Interviewer: The target is an RNA-binding S4 domain-containing protein from Rhodospirillales: MEALRIDKWLWFARFCKSRSLAQHLLAEGGVILNERPVVKASATVRSGDELIFRQGRAWRRVLVLDLGHRRGPAPEAQGLYRELAAPEAATDPWEWPPALPFPTSDSPPGGTRRKP

The starting antibody Fv, numbered sequentially along its heavy chain (HC) and light chain (LC) separately, is: VH: DVQLQESGPSLVKPSQTLSLTCSVTGDSISSGIWSWIRKFPGNRLEYMGYVDEDGDTAYNPSLKSRISITRDTSKNQYYLDLNSVTTEDTATYYCANDDEDYWGQGTLVTVSA VL: DIVLTQSPATLSVTPGNSVSLSCRASQSIRFALHWYQQKSHESPRLLIKFANTLESGIPSRFSGSGSGTDFTLSINSVETEDFGMYFCQQDDDDIPTFGGGTKLEIK

This is the structural model for those sequences.
Amino acid sequence: MEALRIDKWLWFARFCKSRSLAQHLLAEGGVILNERPVVKASATVRSGDELIFRQGRAWRRVLVLDLGHRRGPAPEAQGLYRELAAPEAATDPWEWPPALPFPTSDSPPGGTRRKP
Amino acid sequence: DVQLQESGPSLVKPSQTLSLTCSVTGDSISSGIWSWIRKFPGNRLEYMGYVDEDGDTAYNPSLKSRISITRDTSKNQYYLDLNSVTTEDTATYYCANDDEDYWGQGTLVTVSA
Amino acid sequence: DIVLTQSPATLSVTPGNSVSLSCRASQSIRFALHWYQQKSHESPRLLIKFANTLESGIPSRFSGSGSGTDFTLSINSVETEDFGMYFCQQDDDDIPTFGGGTKLEIK
Repeated sequence: MEALRIDKWLWFARFCKSRSLAQHLLAEGGVILNERPVVKASATVRSGDELIFRQGRAWRRVLVLDLGHRRGPAPEAQGLYRELAAPEAATDPWEWPPALPFPTSDSPPGGTRRKP
Repeated sequence: DVQLQESGPSLVKPSQTLSLTCSVTGDSISSGIWSWIRKFPGNRLEYMGYVDEDGDTAYNPSLKSRISITRDTSKNQYYLDLNSVTTEDTATYYCANDDEDYWGQGTLVTVSA
Repeated sequence: DIVLTQSPATLSVTPGNSVSLSCRASQSIRFALHWYQQKSHESPRLLIKFANTLESGIPSRFSGSGSGTDFTLSINSVETEDFGMYFCQQDDDDIPTFGGGTKLEIK
């Protein structure tokens, strides 16, 4: 398998408790794939892709190492990715941390979105 | 438009296997999360389980040893098998798509001697 | 196990009046709560997802609020087409669960 839906991968990797919560994170603009925001539930990820996403009150930046085949225990899930930066606290779930790449005026966060 | 239609027997005897088919038109079952949900007499709803776009399944723990959800992508159908039924399994059974809130019309299955 | 308790079990209302329906979770489900409507002889229909997001095609007289354990579905100026059953559903786990429902009926 060369691609996996991002919502399923986030669930396999234990970043989200359920696929539905991962889909909600996508819809609210909380996921960046290779420096581009993604919102569609059907969006996919491949090994070698970089994801930036919210997890609770933190932003995570990871390299996708493996797509996995199930939601396994935490050590297995941790093998699916490599942390590219220490998690950074977010004070506003719609505000990008200053140290991360941020698209300009066309970005869904900040200007046009409200939290559901 | 996407349509889901349940089919199968309306009467099943205790200890038998309840088997239902969901026929899907207007979308491929390889594109989302496809579920079975039932409504008991007295209006209680129970999510039974799903099969997803890759053919992976998840089941309600209360049904874990009795339930199987399978699919046939060439027929664009997915299936519910519920083993060892009792009268407590009498319900209206729905197939549904979780991604986009499409539901079948429901089929009443009565479990009775 | 996450238990959802809906109240009241039955709510009688005159069309034109406003109502609120309650759903309480046994533990925090954050915002992972959905509201469904089911009219007689119909399949359930999603109204509100993630506590307060109105589904496409649902009239604006419906709204949702709450987070954590206490959630409310509000219907401003109930219309005759709104009578039926209303269910909340938690989606904080991989397998959702439903509340017991509230029947909205004409007074």

Designer: Every structure and binding outcome here is computed rather than measured.

Interviewer: The first trial puts tyrosine in place of LC Phe50, which rests against target His24, and serine in place of LC Thr53, which has no steady contact. Would this variant bind less well than its parent, the starting design?

Designer: Yes, it is predicted to bind less well. No reliable pose emerges to show which edit is responsible.

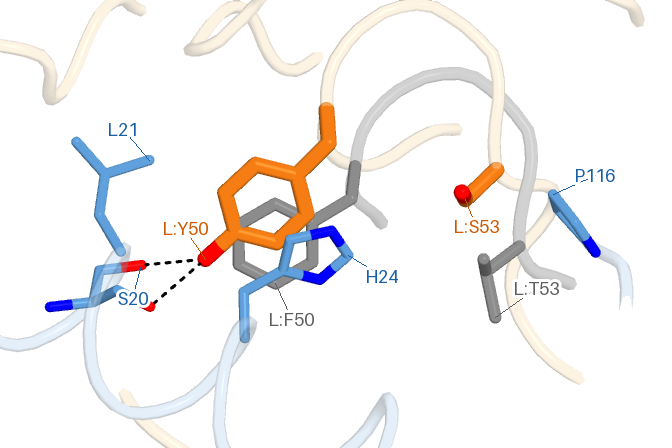
LC Tyr50 and Ser53 are shown with target Ser20, Leu21 and His24, with old side chains gray, new ones orange and the target's blue. Here and below, any dashes link polar atoms that lie close in one sampled model; some don't hold up in repeat predictions, and the text doesn't count them.

Interviewer: Would proline in place of both HC Asp52 and LC Asp92 mature affinity? The first forms salt bridges with target Lys8 and Arg19, the second with target Lys17.

Designer: No, predicted affinity erodes sharply, and the binder's placement is uncertain. Proline cannot replace those charge pairs and may also distort the loops.

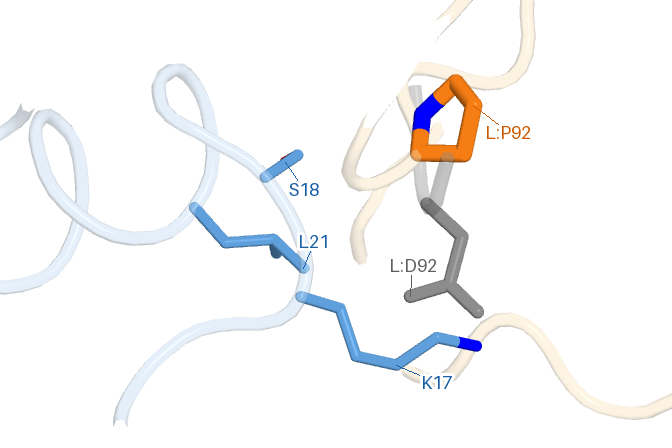
LC Pro92 is overlaid on the parent's pose near target Lys17, Ser18 and Leu21.

Interviewer: I'm considering ordering tryptophan in place of HC Ile33, which touches target Arg19, with tyrosine in place of HC Glu53, which pairs with target Arg5 and Arg19 but lies near target Asp7. Better or worse?

Designer: Far worse in the prediction, with no dependable pose. Losing the salt bridges probably outweighs any relief from Asp7's repulsion, and tryptophan may crowd Arg19.

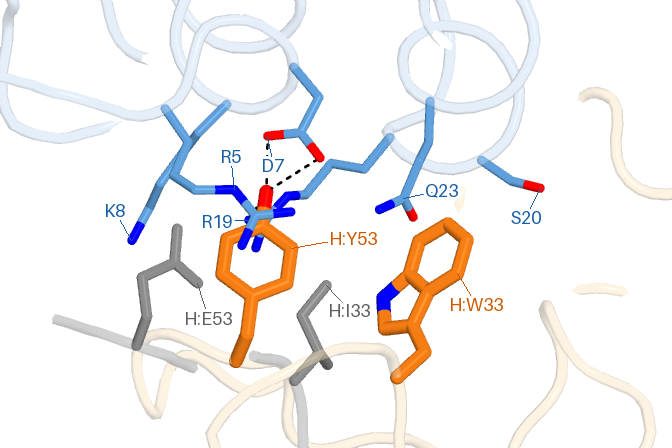
HC Trp33 and Tyr53 appear with target Arg5, Asp7, Lys8 and Arg19.

Interviewer: HC Asp54 forms a salt bridge with target Lys8. Can you tell me whether glutamate in its place damages the interface?

Designer: Yes, binding is expected to suffer badly, although the charge is preserved. Without a trustworthy pose, the cost of one extra methylene goes unexplained.

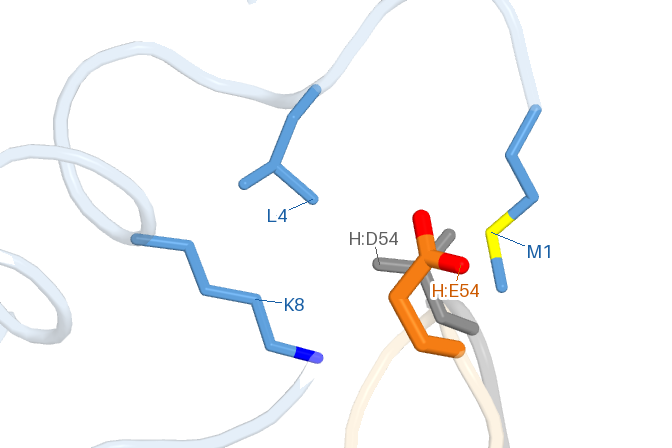
HC Glu54 is shown with target Met1, Leu4 and Lys8.

Interviewer: Does glycine in place of HC Ala58, which makes no consistent target contact, disrupt association?

Designer: No, predicted association is strongly promoted, and this becomes the parent. Glycine makes no steady contact either, but LC Ala32 now sits against target Leu21. Removing the methyl group may let the binder settle differently.

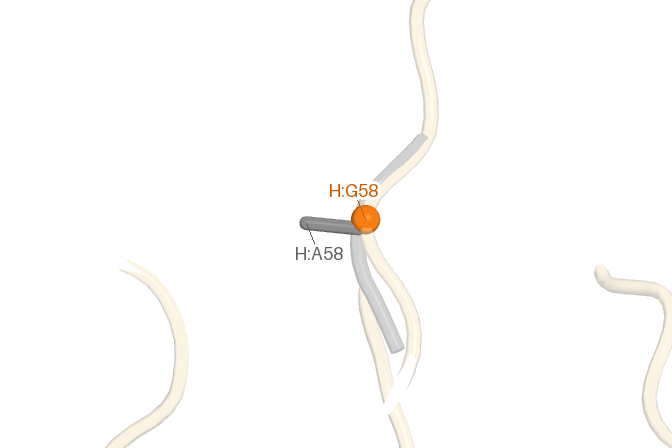
HC Gly58 is shown with no target residue close enough to draw.

Interviewer: Next comes leucine in place of LC Phe50, which lies against target Leu21 and His24, and valine in place of LC Asp94, which touches target Trp11. Would this bind less well than the parent?

Designer: Yes, much less well by prediction, and its pose is unresolved. Leucine may fit the helix less snugly than a flat ring, though the valine could equally be responsible.

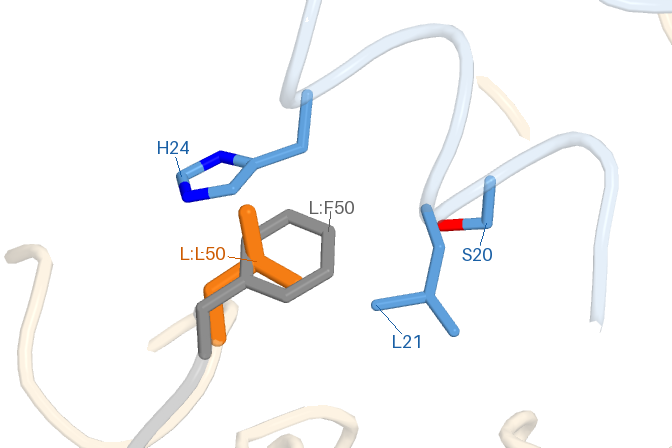
LC Leu50 is overlaid on the parent's pose beside target Ser20, Leu21 and His24.

Interviewer: Take glutamate in place of HC Gly32, which grazes target Arg5, and phenylalanine in place of LC Asp91, which hydrogen-bonds to target Ser18 and Ser20. Is that affinity-maturing?

Designer: No, computed affinity erodes. HC Glu32 finds no stable partner. LC Phe91 keeps the backbone bond to Ser18 and leans on target Ser20 and Leu21, but the Ser20 hydrogen bond goes, as does one from HC Asp99 to target Gln23. The added packing may not repay those losses.

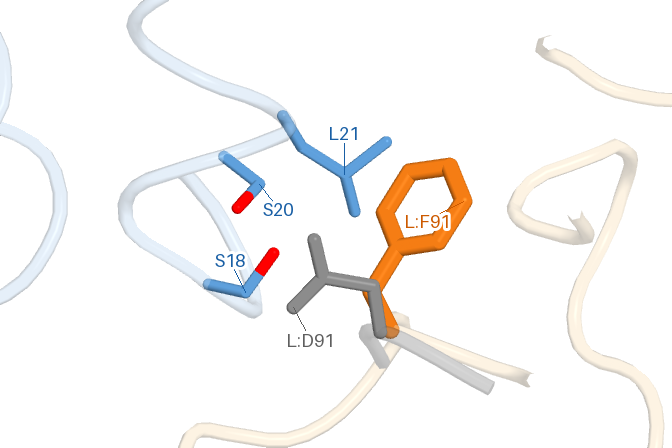
LC Phe91 appears with target Ser18, Ser20 and Leu21.

Interviewer: Suppose I order glutamate in place of LC Asp93, which brushes target Lys17 and Ser18, with methionine in place of LC Asp94, which rests on target Trp11. Does binding improve or drop?

Designer: It drops steeply in the prediction, leaving no reliable pose. Both trials that make LC position 94 hydrophobic fare badly, suggesting aspartate suits it, but neither isolates that edit.

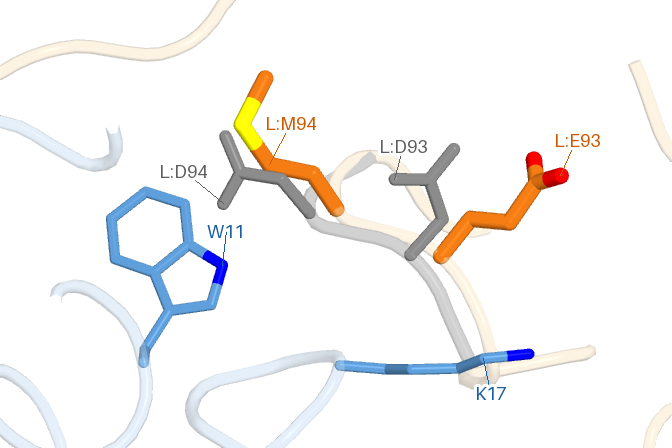
LC Glu93 and Met94 are shown with target Trp11 and Lys17.

Interviewer: Would isoleucine in place of LC Phe50, with phenylalanine in place of LC Asp91, damage the interface? The old ring touches target Leu21 and His24, and the aspartate bonds to target Ser18 and Ser20.

Designer: Yes, modelled binding suffers. LC Ile50 keeps His24 but loses Leu21. LC Phe91 retains the backbone bond and contacts Ser20, Leu21 and His24, again without the Ser20 hydrogen bond. That serine may prefer a polar neighbour.

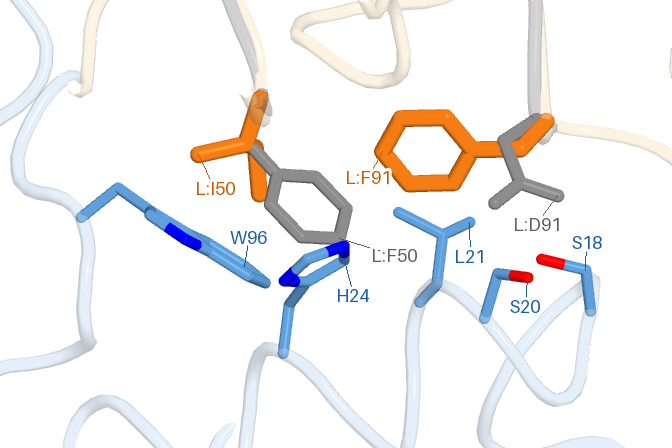
LC Ile50 and Phe91 appear with target Ser18, Ser20, Leu21 and His24, with the parent overlaid on the new pose.

Interviewer: Now asparagine goes in place of HC Asp98, which lacks a steady contact, and arginine in place of LC Asp91, the partner of those two target serines. Does that disrupt association?

Designer: No, association is predicted to improve, and both edits carry forward. LC Arg91 keeps both hydrogen bonds, while HC Asn98 gains no lasting contact. HC Asp99 loses its bond to target Gln23, so that bond seems dispensable. The contacts don't explain the gain, and neither edit can take sole credit.

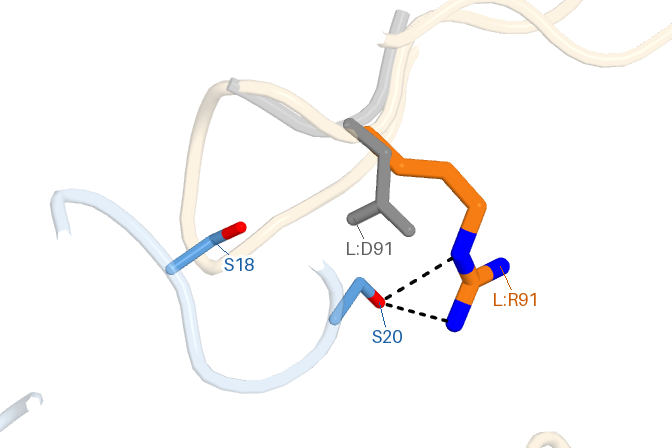
LC Arg91 is shown with target Ser18 and Ser20.

Interviewer: Consider methionine in place of HC Tyr50 and tyrosine in place of HC Asp99. The old residues only skim target Trp11 and Gln23, respectively. Would this bind less well?

Designer: Yes, far less well as computed, with no convincing pose. Such light contacts don't account for that, though either residue might help shape the binding surface.

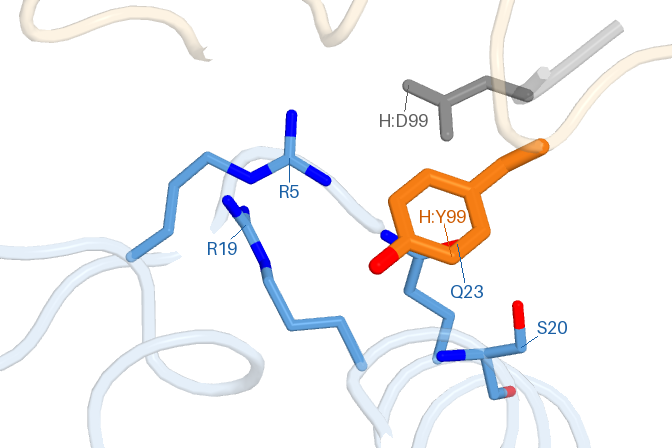
HC Tyr99 is overlaid on the parent's pose near target Arg5, Arg19, Ser20 and Gln23.

Interviewer: Would lysine in place of HC Glu100, with valine in place of LC Ala51, count as affinity maturation? Neither old residue steadily touches the target.

Designer: Yes, predicted affinity matures, making this the parent. Neither new residue holds a contact, but HC Asp99 regains its hydrogen bond to target Gln23. The effect is probably indirect, through loop shape or charge balance.

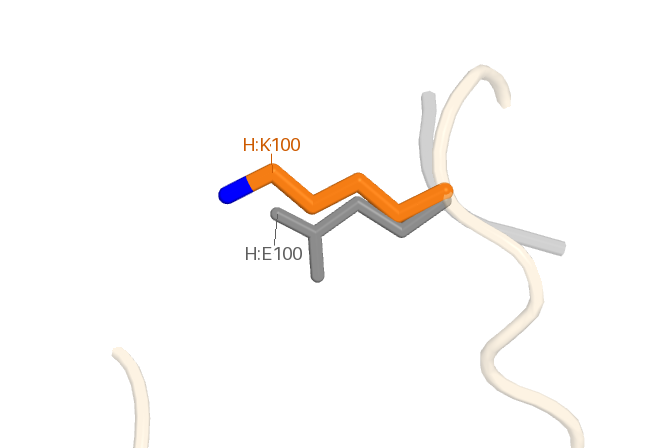
HC Lys100 is shown with no target residue within drawing range.

Interviewer: Another candidate to order has serine in place of HC Gly32, which brushes target Arg5, and glutamine in place of LC Arg91, which bonds to target Ser18 and Ser20 and presses against the latter. Better or worse?

Designer: Much worse, by prediction. LC Gln91 keeps those contacts, and HC Ser32 has no steady one. However, LC Phe50 leaves target Ser20, LC Asp93 loses a salt bridge to target Lys17, and the target Gln23 bond passes from HC Asp99 to HC Asn98. Either edit may shift the wider interface.

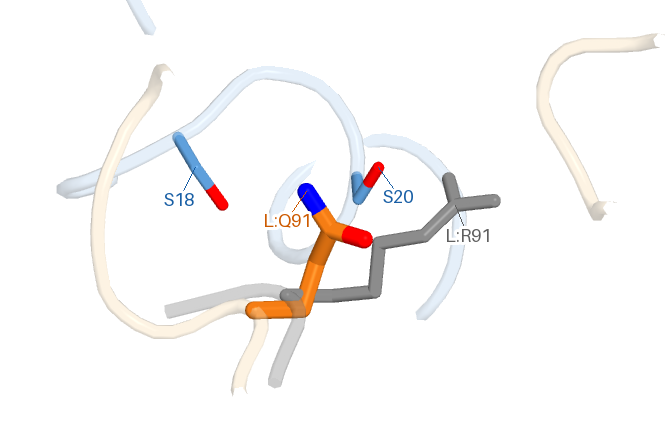
LC Gln91 appears with target Ser18 and Ser20.

Interviewer: Can you tell me whether methionine in place of HC Asp54, still paired with target Lys8, damages the interface?

Designer: No, binding is expected to hold about level, and the parent stays. Methionine lies against target Leu4 and Lys8, perhaps offsetting the loss of that salt bridge and another between HC Glu53 and target Arg5. So length alone is unlikely to explain glutamate's result here, although that trial has a different parent.

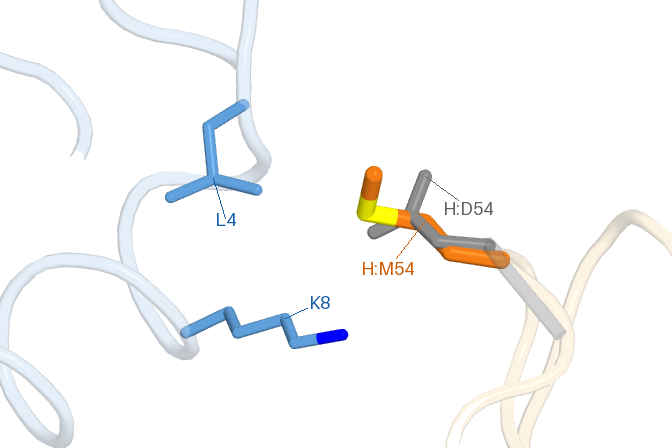
HC Met54 is shown with target Leu4 and Lys8.

Interviewer: Does proline in place of HC Ile33, with valine in place of HC Asp52, disrupt association? The isoleucine touches target Arg19, and the aspartate bridges target Lys8 and Arg19.

Designer: Yes, modelled association is severely disrupted, and the pose is uncertain. Changing two partners of Arg19 together plausibly removes both its packing and a countercharge.

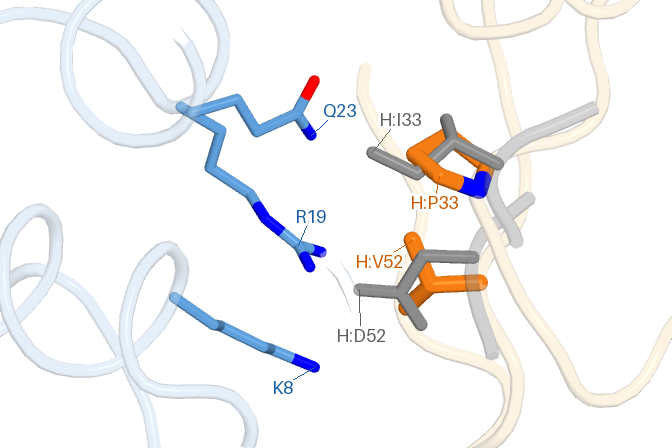
HC Pro33 and Val52 are overlaid on the parent's pose near target Lys8, Arg19 and Gln23.

Interviewer: Which design comes out best?

Designer: The one carrying HC Gly58, Asn98 and Lys100 with LC Val51 and Arg91. It has a confidently modelled interface and is predicted to bind far better than the start: VH: DVQLQESGPSLVKPSQTLSLTCSVTGDSISSGIWSWIRKFPGNRLEYMGYVDEDGDTGYNPSLKSRISITRDTSKNQYYLDLNSVTTEDTATYYCANNDKDYWGQGTLVTVSA VL: DIVLTQSPATLSVTPGNSVSLSCRASQSIRFALHWYQQKSHESPRLLIKFVNTLESGIPSRFSGSGSGTDFTLSINSVETEDFGMYFCQQRDDDIPTFGGGTKLEIK

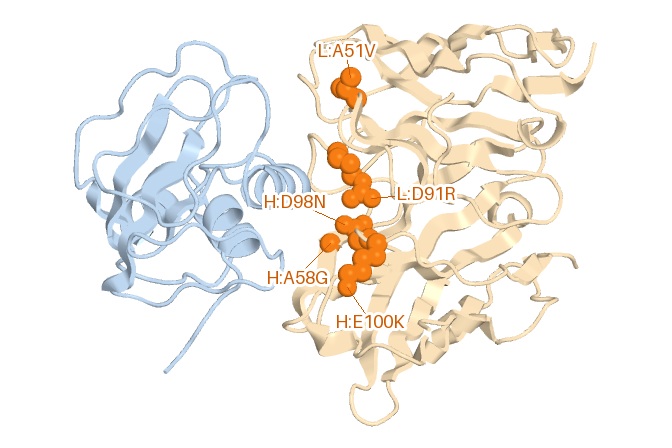
The final complex shows the target in pale blue and the binder in pale orange, with side chains that differ from the start as orange spheres.

Interviewer: What does this target want from a binder?

Designer: The predictions favor acids facing its basic residues: HC Asp52, Glu53, Asp54 and Asp56 around target Arg5, Lys8 and Arg19, and LC Asp92 and Asp93 at target Lys17. HC position 54 also tolerates methionine. Packing comes from HC Ile33 on target Arg19, LC Asp94 on target Trp11, and LC Phe31, Ala32 and Phe50 along the target helix bearing Ser20, Leu21 and His24. LC position 91 appears to suit a hydrogen-bonding side chain such as arginine, though keeping its bonds doesn't guarantee a good result.

They disfavor glutamate at HC position 54 and, on evidence from paired edits only, prolines at contact positions, phenylalanine at LC position 91, and replacing LC Phe50 or Asp94. They also reward looking beyond direct contacts, most clearly with glycine at HC position 58.